Minibinder swaps against a Eubacteriales ABC transporter

The binder covered a patch of β-strands and adjoining loops, where aromatic side chains lay among charged ones. The target was an ABC transporter from Eubacteriales, possibly just one domain of it, and the binder had 89 residues. All structures and binding effects below are model predictions, and experiments might show otherwise.

Target sequence: MLGKPRFKREDLVTFNFNIEGEIQKIDGVIYIVDAYGTFEQNEEPSYDIEAVYRGEVTLFKHVRESEVSERGM

Starting binder: SKYRLEPSEYKILERDGKEILELLIDKIDKKTGKILVIYNVLIDVDSGEILSVSPWRFDKNGKPKPAQIIISSKEQKEIERVAREFLNQ

Structure prediction before any mutation:
Amino acid sequence: MLGKPRFKREDLVTFNFNIEGEIQKIDGVIYIVDAYGTFEQNEEPSYDIEAVYRGEVTLFKHVRESEVSERGM
Amino acid sequence: SKYRLEPSEYKILERDGKEILELLIDKIDKKTGKILVIYNVLIDVDSGEILSVSPWRFDKNGKPKPAQIIISSKEQKEIERVAREFLNQ
């Protein structure tokens, strides 16, 4: 385990994501928690996050925990 | 739709006392028959919970690399439906 994940399914979060060369902050909901580094990296937990993007419900996959924060605290 | 989702390989893993189905689902271009993406899906066998859906493709040297890091919720649900149907056969 890469450390205890800070977030769980259904948590409301804000995350950073690189879109077309620009880092954007996006509000979303945790959908899947990857505490074991099953994709590309094994340095920290990652998350699949559900958000509305360009008017569609979209899944942003494997967002690193370091790029995620609690929404509306 | 321009593609189909087809299970290809699977194995059963044991992790933290749970049985986990590791299932590869190919996203295949209907026109060319080529594999566009391979989804590695982890499923809790007892509950049917989808634990992970990881997109990747093999490069020319056979090394996996990320394929899609943004997908529609609709495609995710199609992947999950196919995976659960496979589990329940």

The binder's sixth strand paired with the target's backbone at L59 and K61, its fourth strand lay against F39, K61 and H62, and its helix reached Y31. Each mutant was compared with the current lead, initially the starting binder. Swapped residues are always the binder's, and the residues they touch are the target's.

Mutant 1. E80→Q changed a helix residue that hydrogen-bonded to Y31 and packed against it. For this binder, the swap was predicted to be binding-neutral. Glutamine kept both interactions, suggesting that the tyrosine needed a polar partner but not a negative charge.

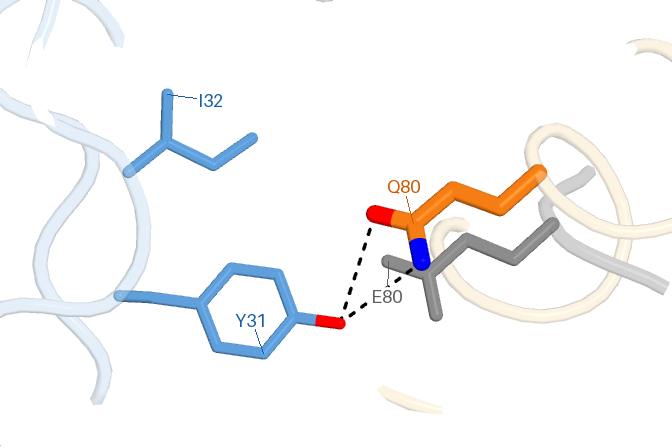
E80→Q beside target Y31 and I32, with the old side chain gray, the new one orange and target residues blue. In every panel, a dashed line is a polar contact in that particular model; some don't hold up in repeat predictions, and the text doesn't count them.

Mutant 2. E80→L replaced the same partner of Y31. The predicted consequence for complex formation was a large loss. The binder could not be placed reliably, perhaps because leucine offers nothing to bond with the tyrosine hydroxyl.

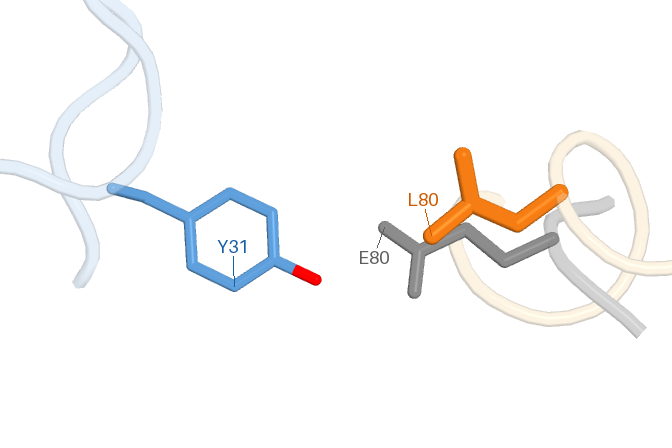
E80→L beside target Y31.

Mutant 3. V53→Y altered a fourth-strand residue that packed on K61 and bonded to it through the backbone. This was likely a much poorer binder than the current lead. Its position on the target became uncertain, and the ring may have been too large for the space beside K61.

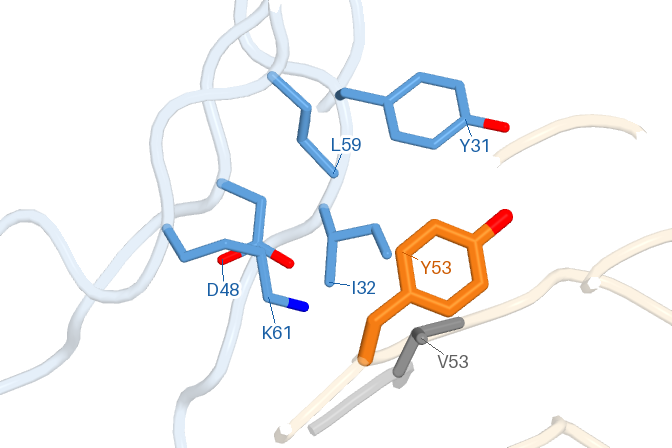
V53→Y among target Y31, I32, D48, L59 and K61.

Mutant 4. V53→M put a flexible side chain at that same contact with K61. In the model, it appeared to impair binding severely. No dependable complex emerged. Together with the tyrosine result, this suggested little room for anything longer than valine.

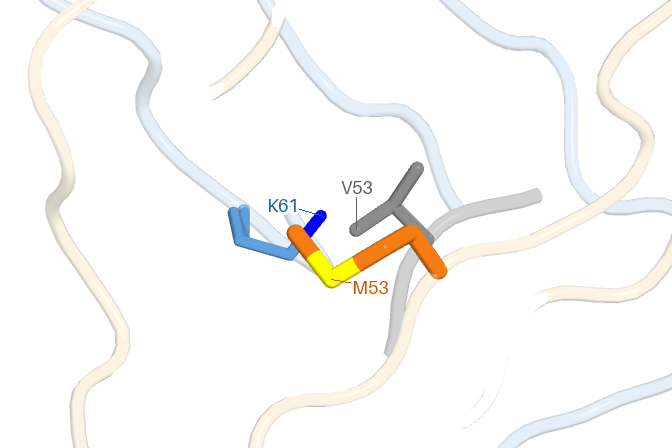
V53→M beside target K61.

Mutant 5. R4→K and S54→T were combined. R4, in the first strand, had no steady contact, while S54 packed on F39 and hydrogen-bonded to H62. Were the binder to take on both, the expected result would be little change in binding. K4 made no steady contact either. T54 packed on H62 without the hydrogen bond, and both it and binder P55 lost F39, so those contacts seemed dispensable.

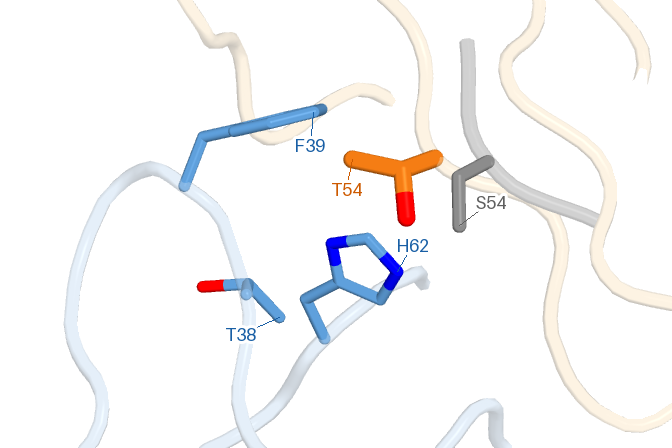
S54→T near target T38, F39 and H62.

Mutant 6. S73→G and E80→R both fell in the helix. S73 hydrogen-bonded to E50 and met V57 through packing and a backbone bond, while E80 held Y31. The pair was predicted to hinder binding greatly, and no binding mode was well defined. Glycine removes a hydroxyl and can loosen a helix, while arginine reverses the charge beside Y31. Either could have been responsible.

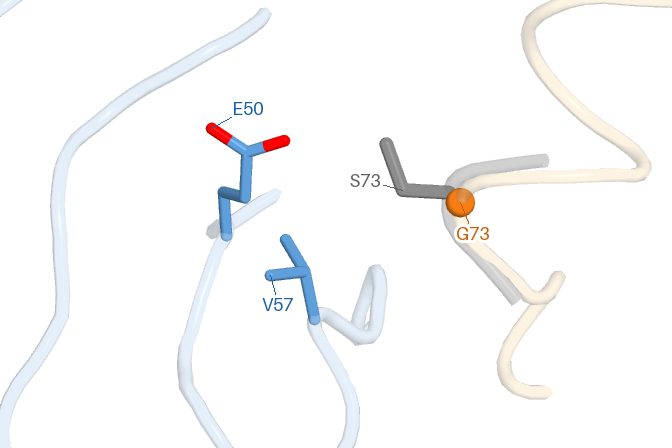
S73→G near target E50 and V57, with the mutant laid onto the earlier design's pose.

Mutant 7. S52→N, S54→F and Q76→Y came together. S52 only grazed I32 and T38, S54 touched F39 and H62, and helix residue Q76 packed on Y31 and L59 while hydrogen-bonding to K61. The computed effect on complex formation was a large loss. The binder found no convincing placement, possibly because the new rings crowded the interface.

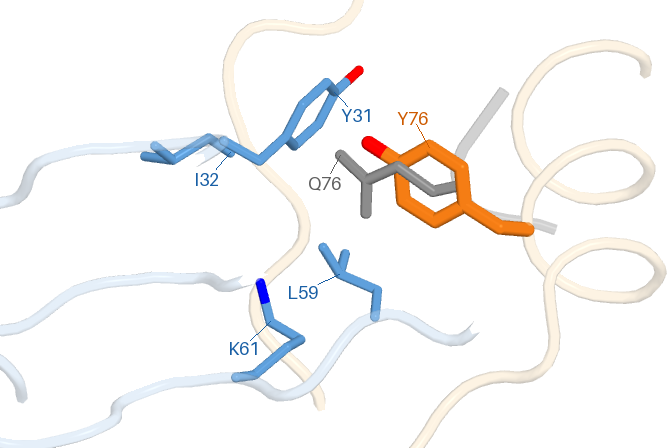
Q76→Y among target Y31, I32, L59 and K61.

Mutant 8. I69→M, I70→Q and I71→E rewrote the sixth strand. I69 and I70 packed on F17, I70 also on F60, and I71 on K61, while I69 and I71 supplied the backbone pairing. The mutant was likely a far weaker binder than the current lead, with no trustworthy modelled arrangement. Isoleucine favors β-structure and suits aromatic neighbors, so both strand shape and nonpolar packing may have suffered.

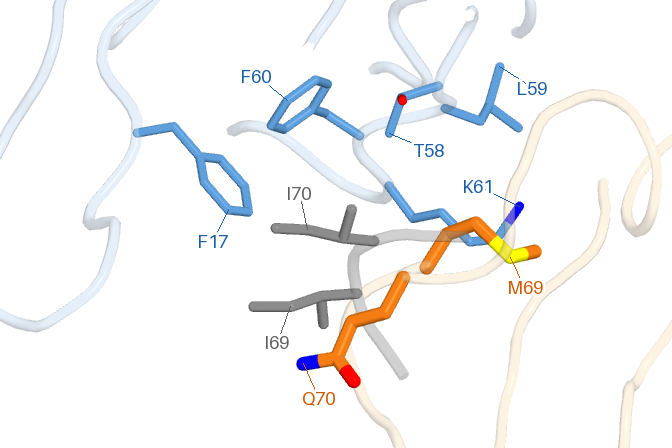
I70→Q and I69→M near target F17, F60 and K61, with the mutant laid onto the earlier design's pose.

Mutant 9. I70→V shortened the side chain on F17 and F60, and Q76→E charged the one touching Y31, L59 and K61. Together they appeared to impair predicted binding. The complex was too uncertain to read contacts from, leaving the cause open.

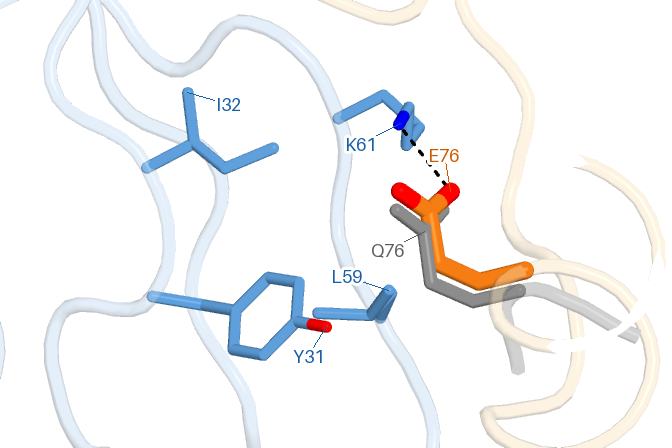
Q76→E among target Y31, I32, L59 and K61.

Mutant 10. I69→L, I70→V and Q76→D revisited the contacts with F17, F60, Y31, L59 and K61. With all three, the binder would be expected to bind about as before. L69 kept its backbone bond but packed on F39 instead of F17, and V70 retained F17 and F60. D76 formed a salt bridge with K61, perhaps offset by repulsion from target D48 nearby. Binder D16 lost its bond to Y36. Valine at 70 was thus tolerable, at least in this company.

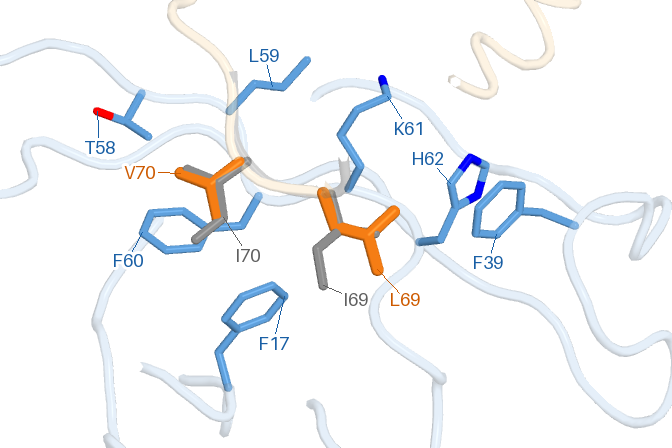
I69→L and I70→V near target F17, F39, F60 and K61.

Mutant 11. I69→F and I71→R changed the residues that paired with the backbone of K61 and L59. For this binder, they were predicted to hinder binding sharply. No reliable docking remained. Arginine might have been repelled by K61, or phenylalanine might have crowded F17.

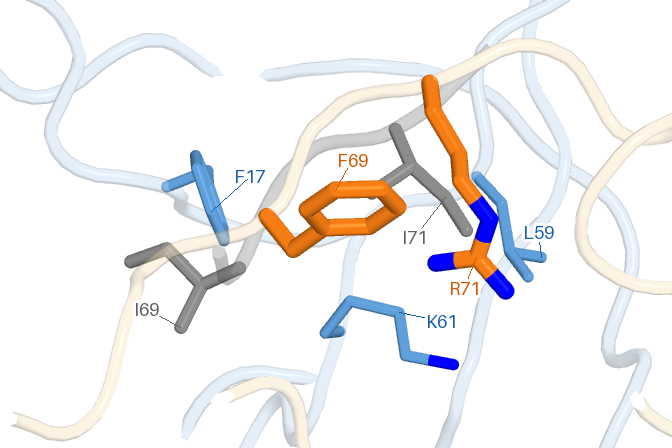
I69→F and I71→R near target F17, L59 and K61.

Mutant 12. Q68→S shortened a loop residue, just before the sixth strand, that only brushed K61. The predicted consequence for complex formation was a gain. S68 had no steady target contact at this stage, so the contacts did not explain it. This mutant became the current lead.

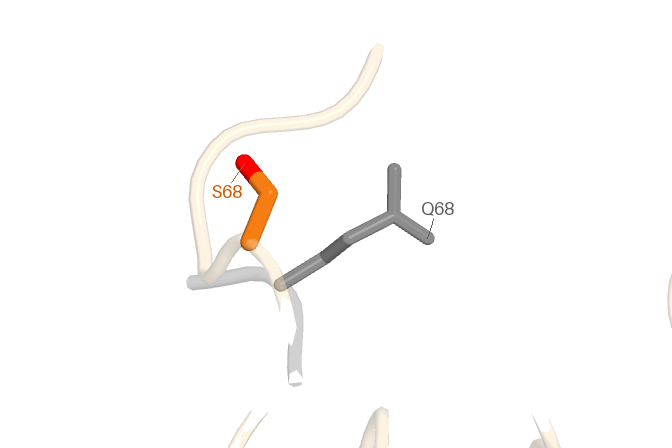
Q68→S, with no target residue close enough to be drawn.

Mutant 13. E22→A and V53→S were added. E22, in the second strand, had no steady contact, while V53 packed on K61 and made backbone bonds to K61 and H62. This was likely a much better binder than the current lead, which it replaced. A22 still touched nothing steadily, but S53 hydrogen-bonded to D48 and K61. Binder I20 and L42 gained packing on Y36, and binder Y39 on K61, while binder D16 lost Y36 and S54 lost F39 and H62. A small hydroxyl plausibly suited the charged site that had disfavored tyrosine and methionine, though neither swap was tested alone.

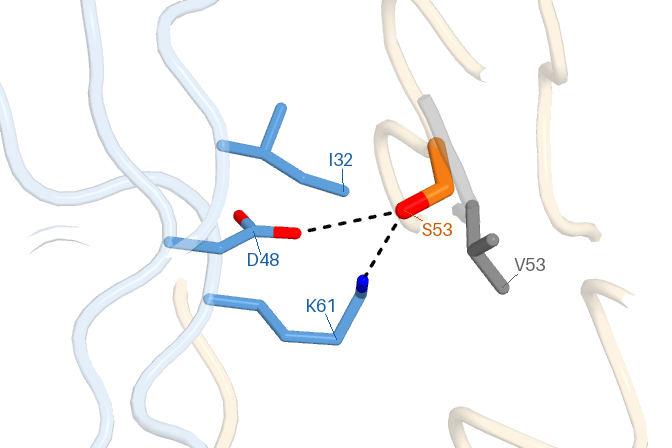
V53→S near target I32, D48 and K61.

Mutant 14. R15→E, S54→K and W56→Y followed. R15, in the first strand, skimmed Y36, S54 now hydrogen-bonded to D34, and W56 packed on T38. In the model, the set appeared to improve binding, and it became the current lead. E15 bonded to the M1 backbone and packed on Y36, and Y56 packed on F39. K54 formed a salt bridge with D34, bonded to the Y36 backbone and lay against T38 and H62. These additions probably outweighed the loss of binder S52's packing on D34 and S53's bond to D48.

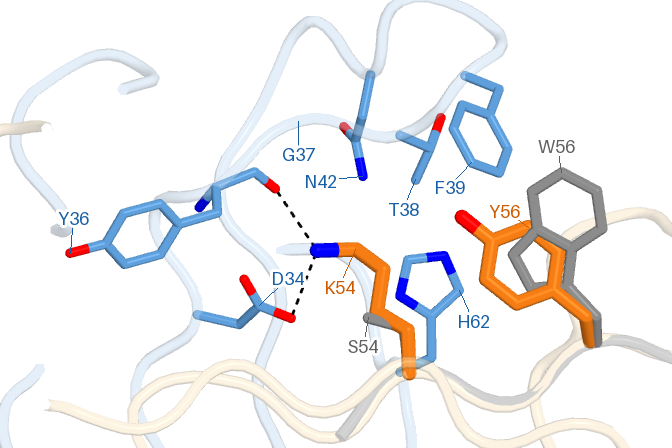
S54→K and W56→Y near target D34, Y36, T38, F39 and H62.

Mutant 15. E15→R and K54→P replaced the residues bonded to M1 and to D34 and Y36. Were the binder to adopt them, the expected result would be weaker binding. R15 kept only its packing on Y36, P54 only that on T38, and binder P55 left H62. Although binder S53 regained D48 and I71 packed on L59, the missing salt bridge and bonds to the target backbone probably mattered more.

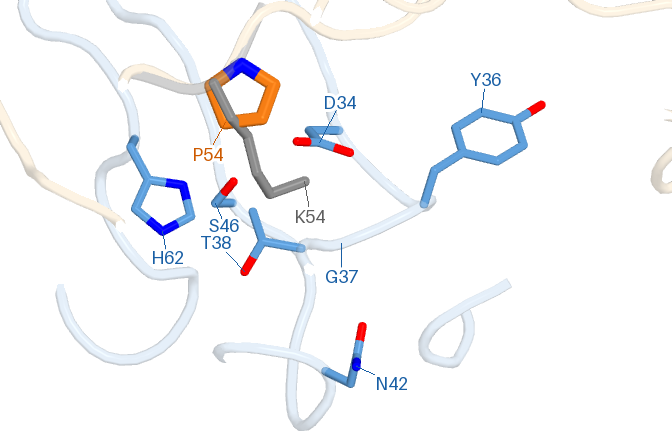
K54→P near target D34, Y36, T38 and H62.

Mutant 16. L51→W, K54→N and E80→Q changed residues that met Y36, D34 and Y31, respectively. The combination was predicted to hinder binding. W51 stayed on Y36, Q80 kept its hydrogen bond, and N54 bonded to D34 and H62 without a salt bridge. Binder D16 and Y56 gained hydrogen bonds, but E15 lost M1, and I20 and L42 lost Y36. Since E80→Q alone had been neutral earlier, the lost charge at 54 or the bulk at 51 seemed likelier causes.

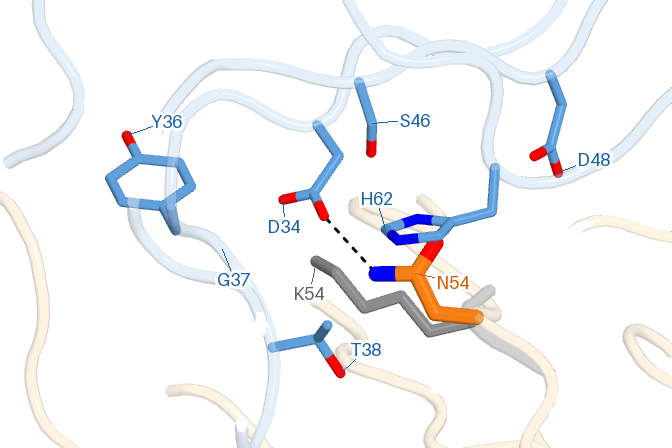
K54→N near target D34, Y36, T38 and H62.

Mutant 17. I50→Y, K65→Y and I69→W introduced aromatic rings. Loop residue I50 hardly reached I32, K65 in the fifth strand formed a salt bridge with E40, and I69 paired with and packed on K61. The modelled effect on complex formation was a large loss. The binder's placement became unreliable, perhaps through losing the salt bridge or crowding the paired strand.

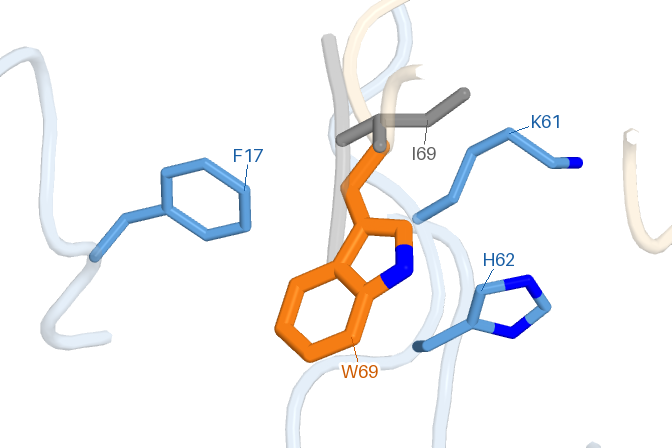
I69→W near target F17, K61 and H62.

Mutant 18. L51→Q and I71→Y replaced a fourth-strand residue packed on Y36 and a sixth-strand residue touching L59 and K61. The mutant was likely a much poorer binder than the current lead. Y71 preserved the old contacts, but Q51 only skimmed the stretch from I32 to Y36. Despite some new contacts elsewhere, binder I20 lost Y36, and binder Y39 and the S53 side chain lost K61. Weaker nonpolar cover on Y36 or disturbance around K61 could each have contributed.

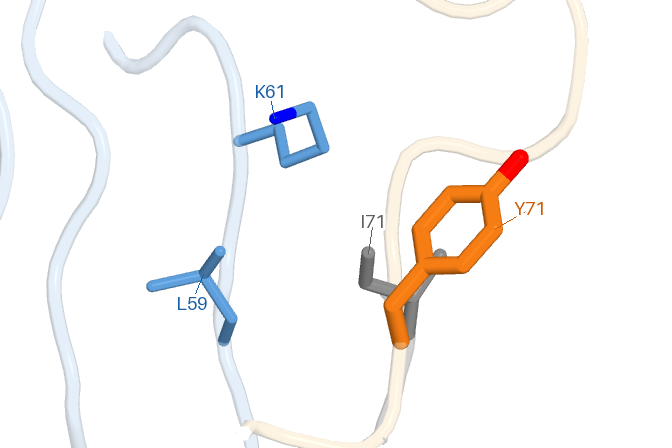
I71→Y beside target L59 and K61.

The best design overall was mutant 14, carrying R15→E, E22→A, V53→S, S54→K, W56→Y and Q68→S. It was predicted to bind far better than the starting binder, with a confidently modelled interface in which S68 now packed on F17 and bonded to the H62 backbone.

Final binder: SKYRLEPSEYKILEEDGKEILALLIDKIDKKTGKILVIYNVLIDVDSGEILSSKPYRFDKNGKPKPASIIISSKEQKEIERVAREFLNQ

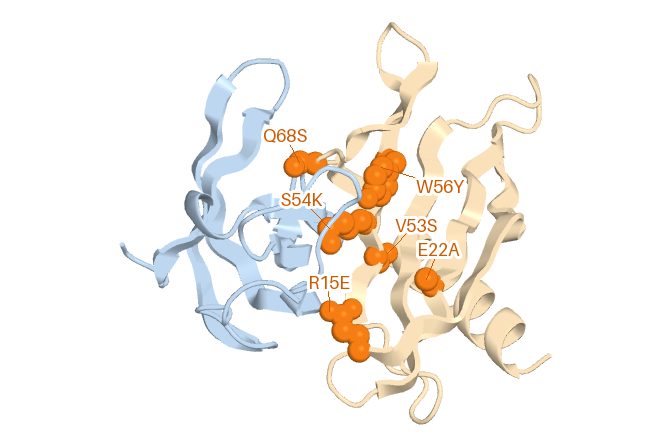
The final complex, with the target pale blue, the binder pale orange and side chains that differ from the start as orange spheres.

The predictions favored a binder that paired its backbone with target V57, L59 and K61 through positions 73, 71 and 69, with aliphatic side chains at 69 to 71 and position 70 resting on F17 and F60. They favored serine at 53 beside K61, serine at 68, glutamine at 76, and glutamate or glutamine at 80 for Y31. The best design also set lysines at 54 and 65 against target D34 and E40, and covered target Y36 with E15, I20, L42 and L51, although these roles were not tested singly. The clearest things to avoid were long or bulky residues at 53 and leucine at 80. Aromatics at 69, 71 or 76, charges at 71 and loss of either lysine also looked unfavorable, but only in combination with other swaps.